# Side-chain changes in a nanobody against a DsrE family protein

The target was a DsrE family protein from Candidatus Nanohaloarchaea.

Target sequence: MSNIIFYFRQVIYPMKTVFHLSTDSSDKVSEMLGNIKNLWDDDGVDMESTAAVLNADAVKIAEKESEASEFLEPMIEAGLDLKICSNSLSGIEADRDEMIEGIEVVSSGVGELNRLQEDGYNYIRI

Starting nanobody, numbered sequentially along the chain: QVQLVESGGGLVQPGRSLRLSCAASGYTISGYVVAWYRQAPGKQRELVASIMGGGFSDYADSVKGRFTISRDNGKNTVYLQMNSLKPEDTAVYYCNVRSKNYWGQGTQVTVSS

Structure prediction before any mutation:
């Protein structure tokens, strides 16, 4: 009789993921970047969209002079939607032109996290 | 007086492995990006691999899957594990602390039958 294709791995789950980081700690930044790479390398996952929302001190990692900039820029080129909180940017007194290219400034980090989750993003706090 | 001392180079046959070390003294490197560069005769120095203070790393396309950069902050040392070596990997290998622009003297790696 007919064989069921039940044994084929045919289910790929399109996912939207948002990572949330509030510190510029090198360990935590490395953890976030490693988790993004691991997620992108997971053959069992179809990543539709990957975002990261930075607030508080974490916005500093998006400065051109940050040690993290050389790791973030290739990820942005590869499709990471990097978003920084406007209120946090004002708090560190940094200008937009001191930030790496390809970032999005959002009115508030927590507001953006809420909007993304309403749009079906899975939330991962670092 | 900051010193970066590379070691572990040598002459090996294609397909073999070497592990390079970059030991720092006079300066704690644990919070800084450290990179390995290489320079073959008559060529420009090229980036091979880099590692953040927190351990995230990146690689040149030519070495991905064959080379692994790692760090042991307790020993103030960064390593480059080089597997499946090819003649094209022949070069002097240098370590560098990016933000301070500190360089070692280099260690020669020669891959030859």
């Amino acid at each position: 009789m007919s064989n069921i294709i039940f044994y084929f791995r045919q289910v790929i789950y399109p996912m939207k993921t948002v990572f949330h980081l509030s510190t510029d700690s090198s360990d935590k930044v490395s953890e976030m970047l490693g988790n993004i790479k691991n997620l992108w390398d997971d053959d069992g996952v179809d990543m539709e969209s990957t975002a990261a929302v930075l607030n508080a001190d974490a916005v500093k990692i998006a400065e051109k002079e940050s040690e993290a900039s050389e790791f973030l820029e290739p990820m942005i080129e590869a499709g990471l939607d990097l978003k920084i909180c406007s209120n946090s940017l004002s708090g560190i007194e940094a200008d937009r032109d001191e930030m790496i290219e390809g970032i999005e400034v959002v009115s508030s980090g927590v507001g953006e996290l809420n909007r993304l989750q309403e749009d079906g993003y899975n939330y991962i706090r670092i | 007086q900051v010193q970066l001392v590379e070691s572990g180079g040598g002459l090996v046959q294609p397909g073999r492995s070497l592990r390079l070390s970059c030991a720092a003294s006079g300066y704690t490197i644990s919070g800084y990006v450290v990179a390995w560069y290489r320079q073959a005769p008559g060529k420009q120095r090229e980036l091979v691999a880099s590692i953040m203070g927190g351990g995230f790393s990146d690689y040149a396309d030519s070495v991905k899957g064959r080379f692994t950069i790692s760090r042991d902050n307790g020993k103030n040392t960064v390593y480059l594990q080089m597997n499946s070596l090819k003649p094209e990997d022949t070069a002097v290998y240098y370590c560098n602390v990016r933000s301070k622009n500190y360089w070692g003297q280099g260690t020669q790696v020669t891959v030859s039958s």

All structures and shifts in binding described here were computed, and none was checked by experiment.

1. When V33L and G55Q were put into the binder, predicted affinity fell sharply. Binder V33 had rested against target E67 and F71, while the G55 backbone had hydrogen-bonded to target S30. The variant could not be placed reliably, perhaps because larger side chains crowded these spots. The starting design remained the running best.

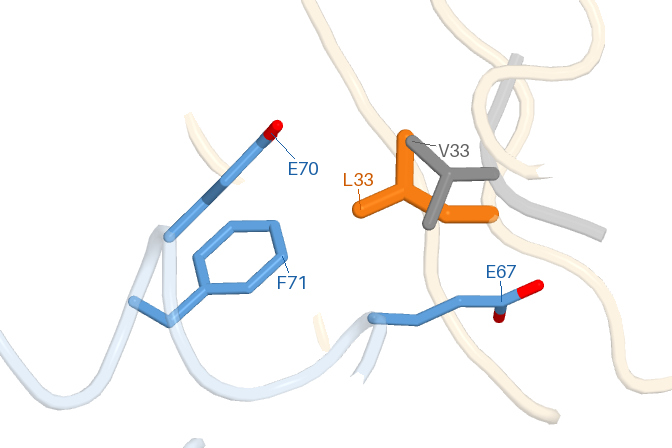
V33L beside target E67, E70 and F71, with the old side chain gray, the new one orange and target residues blue. Here and below, any dashes link polar atoms that lie close in one sampled model; the description keeps to bonds found in a majority of the models.

2. Predicted affinity for V33A with F56M was compromised. The binder's F56 ring had lain against target S30, L33, G34, K37, F71 and M75. No dependable model of the complex emerged. Flexible methionine may have covered this largely nonpolar helical surface less well, or alanine may have left a gap.

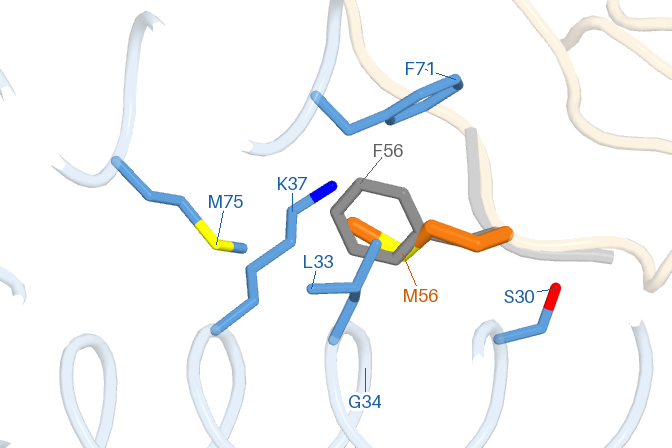
F56M among target S30, L33, G34, K37, F71 and M75.

3. The G31L and Y32R variant's affinity was estimated to be far below that of the running best. Both original CDR1 residues had only grazed target E67, and the variant's placement was uncertain, so the contacts did not explain the drop.

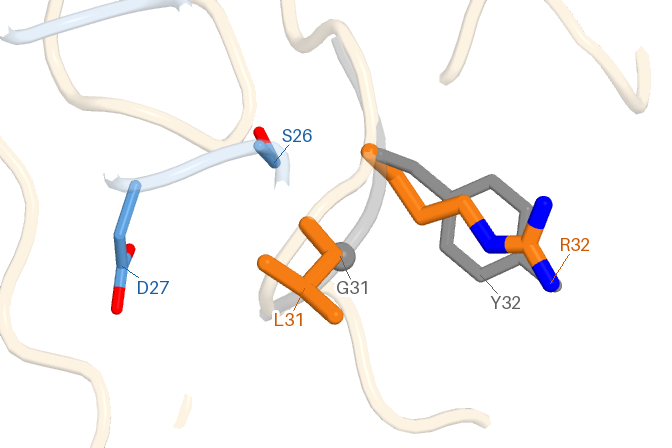
G31L and Y32R overlaid on the earlier pose, near target S26 and D27.

4. Modelled binding after G31D and N101D was stronger. Binder D31 brushed target S26 as well as E67, position 101 still had no lasting contact, and binder G54 lost its backbone hydrogen bond to target S26. These contacts offered no clear reason for the gain. Both changes were carried forward.

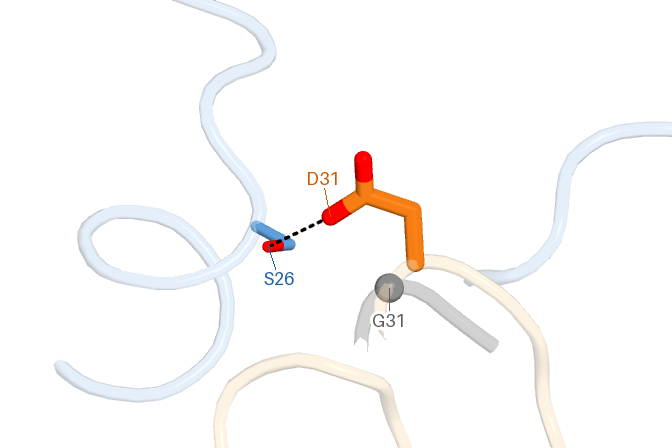
G31D next to target S26.

5. The T28D and D58L variant was predicted to bind more avidly than the running best. Binder position 28 stayed out of steady contact. L58 met target F71 as aspartate had, plausibly giving that ring a more suitable, nonpolar neighbour. Target S30 also gained packing from binder M52 and a hydrogen bond from the G54 backbone. Both changes were kept.

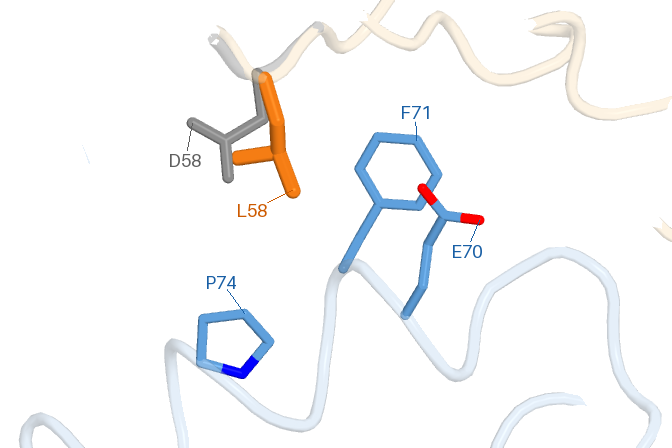
D58L with target E70, F71 and P74.

6. With Y32H and G53N in the binder, computed affinity fell. H32 gained a hydrogen bond to target E67, and N53 skimmed target S26 and D27. Despite some new packing elsewhere, binder D31 lost a hydrogen bond it had by then formed with target S26, and F56 lost touch with target M75. Those losses may have outweighed the gains.

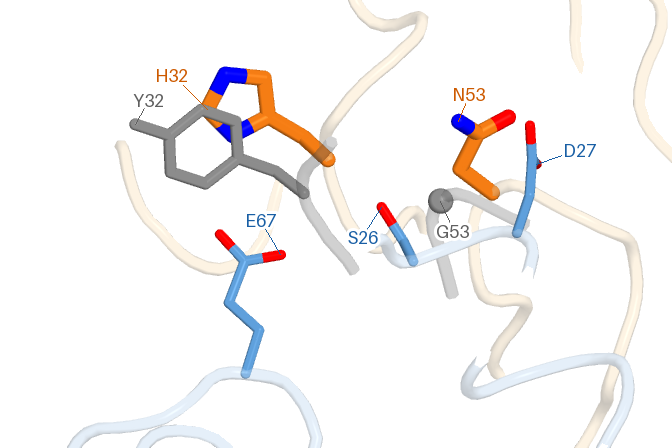
G53N and Y32H near target S26, D27 and E67.

7. Expected affinity for V33I with G54S was severely compromised. Binder V33 had contacted target E67 and F71, and the G54 backbone had bonded to target S30. The variant had no trustworthy placement. Isoleucine may have been too bulky, or CDR2 may have needed a backbone shape that glycine adopts most easily.

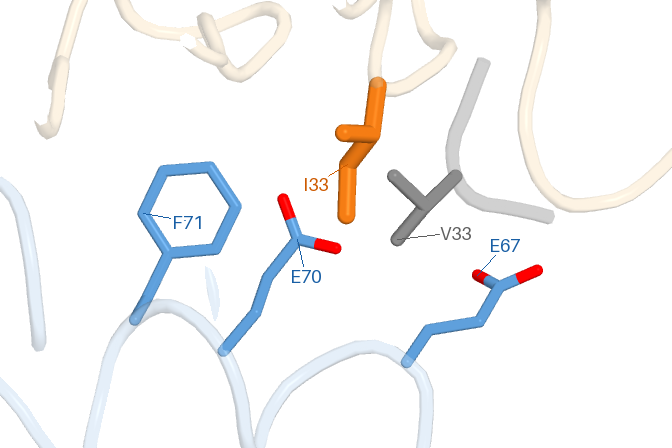
V33I beside target E67, E70 and F71.

8. The S50A and L58F variant's affinity was estimated to be much lower than the running best's. Alanine removed the binder hydroxyl that had hydrogen-bonded to target E70. F58, though larger than leucine, made only glancing contact with target F71, so extra bulk had not brought closer packing. Either loss could have mattered.

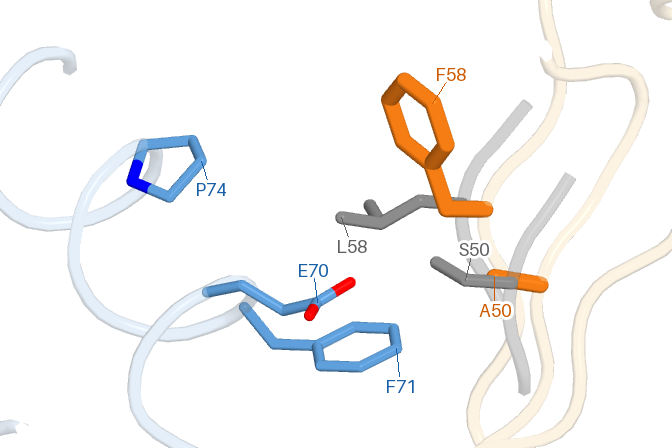
L58F and S50A with target E70, F71 and P74.

9. Predicted binding after M52R and S99A was much weaker. Binder M52 had nestled against target V29, S30 and F71, and S99 had hydrogen-bonded to target E67. No reliable arrangement was found. Arginine would have brought charge into a mostly nonpolar spot, while alanine could not supply serine's side-chain bond.

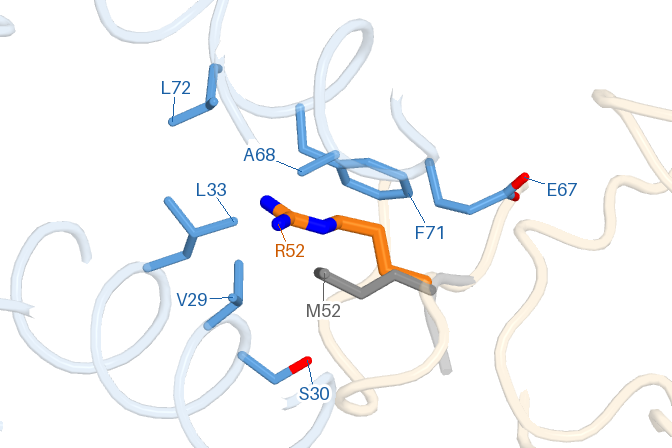
M52R overlaid on the earlier pose, among target V29, S30, L33, A68 and F71.

10. The G55N and L58G variant was expected to bind far less avidly than the running best. Binder G55 had bonded through its backbone to target S30, and L58 had leaned on target F71. The new complex was uncertain, but stripping away leucine or restricting the glycine's flexibility could have been costly.

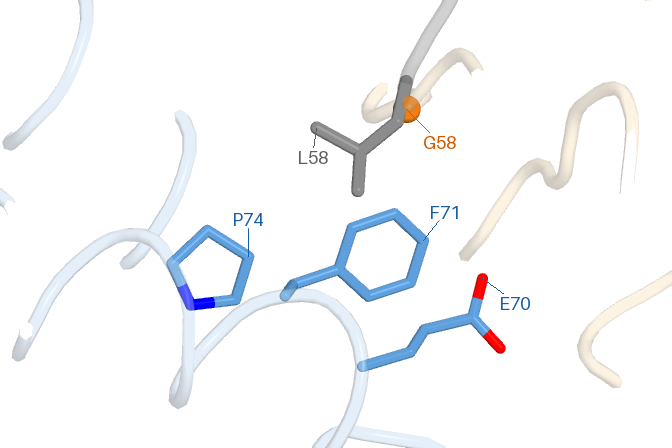
L58G near target E70, F71 and P74.

11. When V33T and M52L went into the binder, predicted affinity rose. T33, similar in size to valine, retained the backbone bond to target E67 and the packing against F71, and its hydroxyl added a bond to the E67 backbone. L52 kept methionine's partners and also reached target E67 and A68. The extra bond, a snugger nonpolar fit or both may have helped. This variant became the running best.

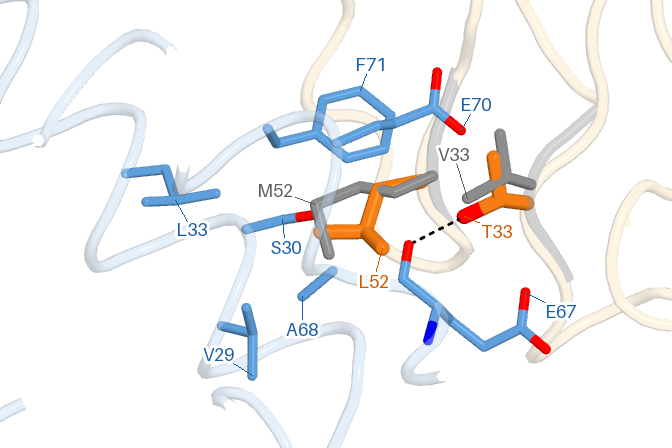
M52L and V33T among target V29, S30, E67, A68 and F71.

12. Computed affinity for Y32R with S57L was reduced. Binder R32 replaced tyrosine's packing against target E67 with a salt bridge, while L57, like serine, scarcely reached target F71. Binder R98 also gained hydrogen bonds to target K64, S66 and S69. The contacts did not account for the decline, although polar bonds often fail to repay the cost of shedding water.

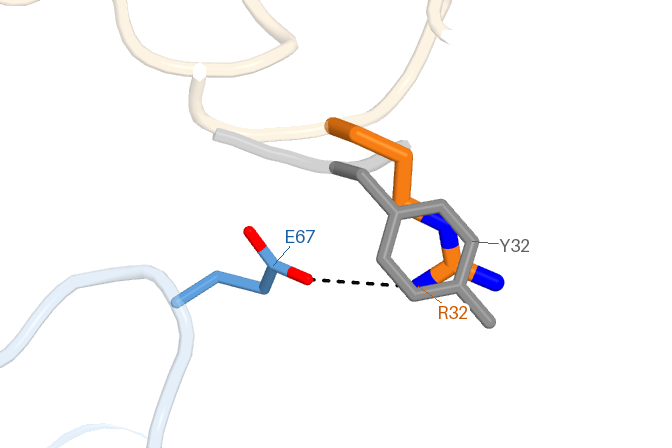
Y32R beside target E67.

13. The I51M and G55S variant's affinity was estimated to be far lower than the running best's. Binder position 51 still only brushed target F71. S55 added a hydrogen bond to target S30, and other contacts formed nearby, but binder D31 lost its bond to target S26 and T33 its side-chain bond to the target's E67 backbone. The interface may have shifted unfavourably.

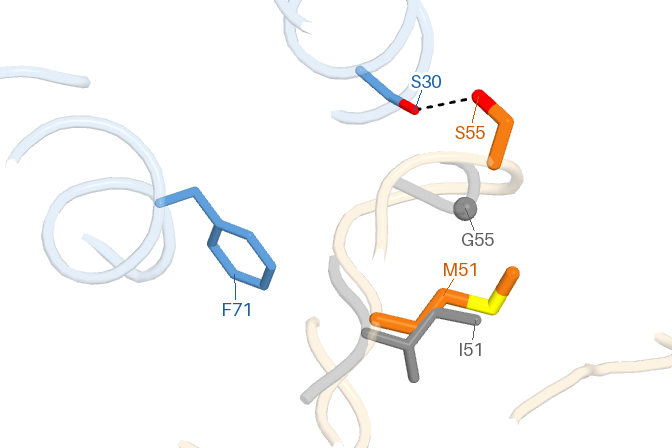
G55S and I51M with target S30 and F71.

14. Modelled binding after T33K and G54T was much weaker. Binder T33 had bonded to target E67 and touched F71, while G54 had bonded to target S30. The variant could not be positioned with confidence. Lysine may have been too long despite the nearby acid, or branched threonine may have strained the glycine-rich loop.

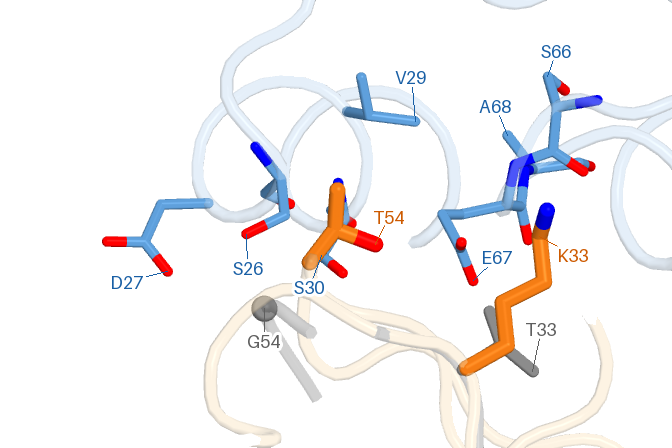
T33K and G54T overlaid on the earlier pose, near target S26, D27, S30 and E67.

15. The variant with binder changes S30P and G54S was predicted to bind far less avidly than the running best. Binder S30 had only grazed target S26, whereas the G54 backbone had bonded to target S30. With no dependable complex to inspect, distortion of CDR1 by proline and the loss of glycine both remained possible causes.

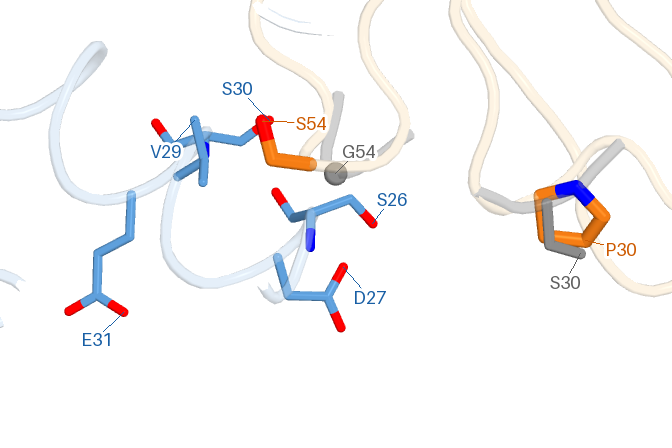
G54S and S30P overlaid on the earlier pose, near target S26, D27 and S30.

16. Putting S50M and G55S into the binder lowered predicted affinity steeply. M50 touched target E70 and F71 but lacked serine's hydrogen bond to E70. S55 kept the backbone bond to target S30, while neighbouring bonds rearranged, with binder G54 switching from target S30 to D27. The missing hydroxyl or a displaced loop could have been responsible.

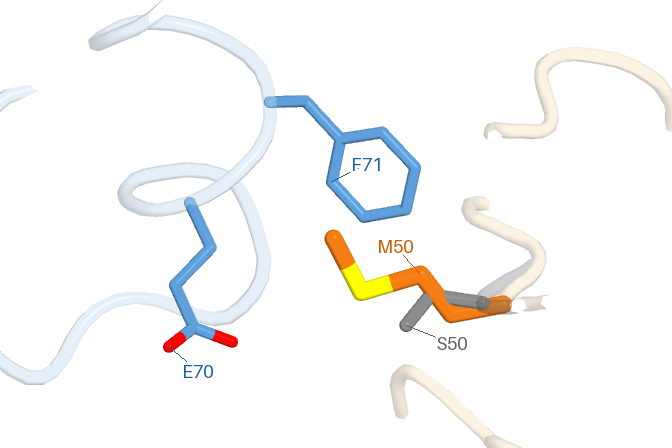
S50M beside target E70 and F71.

17. Expected affinity for D31L with S99Y was badly compromised. The changes removed small polar binder side chains that had hydrogen-bonded to target S26 and E67, respectively. No reliable placement resulted. Leucine could not replace aspartate's bond, and tyrosine may have been too large to stand in for serine.

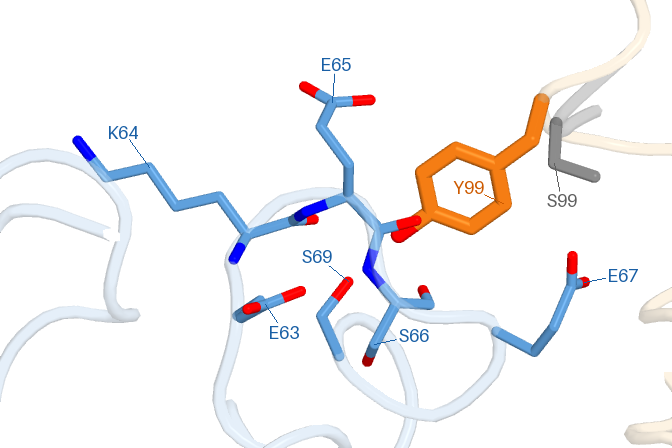
S99Y overlaid on the earlier pose, near target K64, S66, E67 and S69.

The overall best design came from trial 11. It carried T28D, G31D, V33T, M52L, D58L and N101D, had a confidently modelled interface, and was predicted to bind far better than the starting nanobody.

Final sequence: QVQLVESGGGLVQPGRSLRLSCAASGYDISDYTVAWYRQAPGKQRELVASILGGGFSLYADSVKGRFTISRDNGKNTVYLQMNSLKPEDTAVYYCNVRSKDYWGQGTQVTVSS

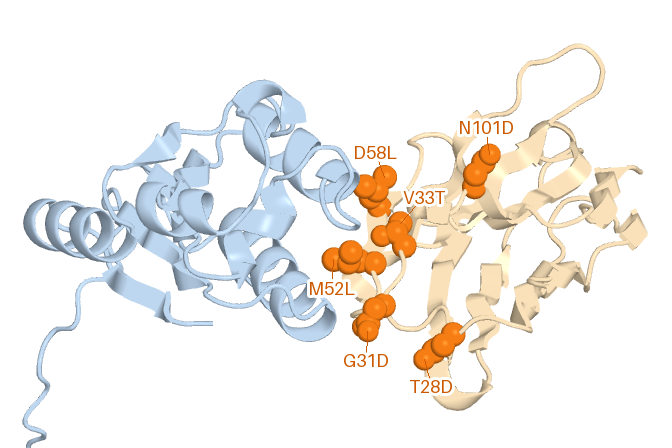
The final complex, with the target pale blue, the binder pale orange and side chains that differ from the start as orange spheres.

Because changes always came in pairs, the preferences at single positions remained inferences. The predictions favoured nonpolar binder side chains around target F71: leucine at 52 and 58, and an aromatic F56 spanning the neighbouring helical surface. They also favoured small polar binder residues with specific partners: T33 and S99 for target E67, S50 for target E70, and D31 for target S26. Binder Y32 rested against target E67, and R98, which was never varied, formed a salt bridge with target E70.

The predictions also favoured keeping glycine at binder positions 53 to 55, the last two of which bonded through their backbones to target S30. They disfavoured variants with larger side chains or alanine at 33, arginine at 52, leucine at 31, phenylalanine or glycine at 58, or no serine at 50 or 99. A new hydrogen bond or salt bridge was not in itself a sign of better predicted binding.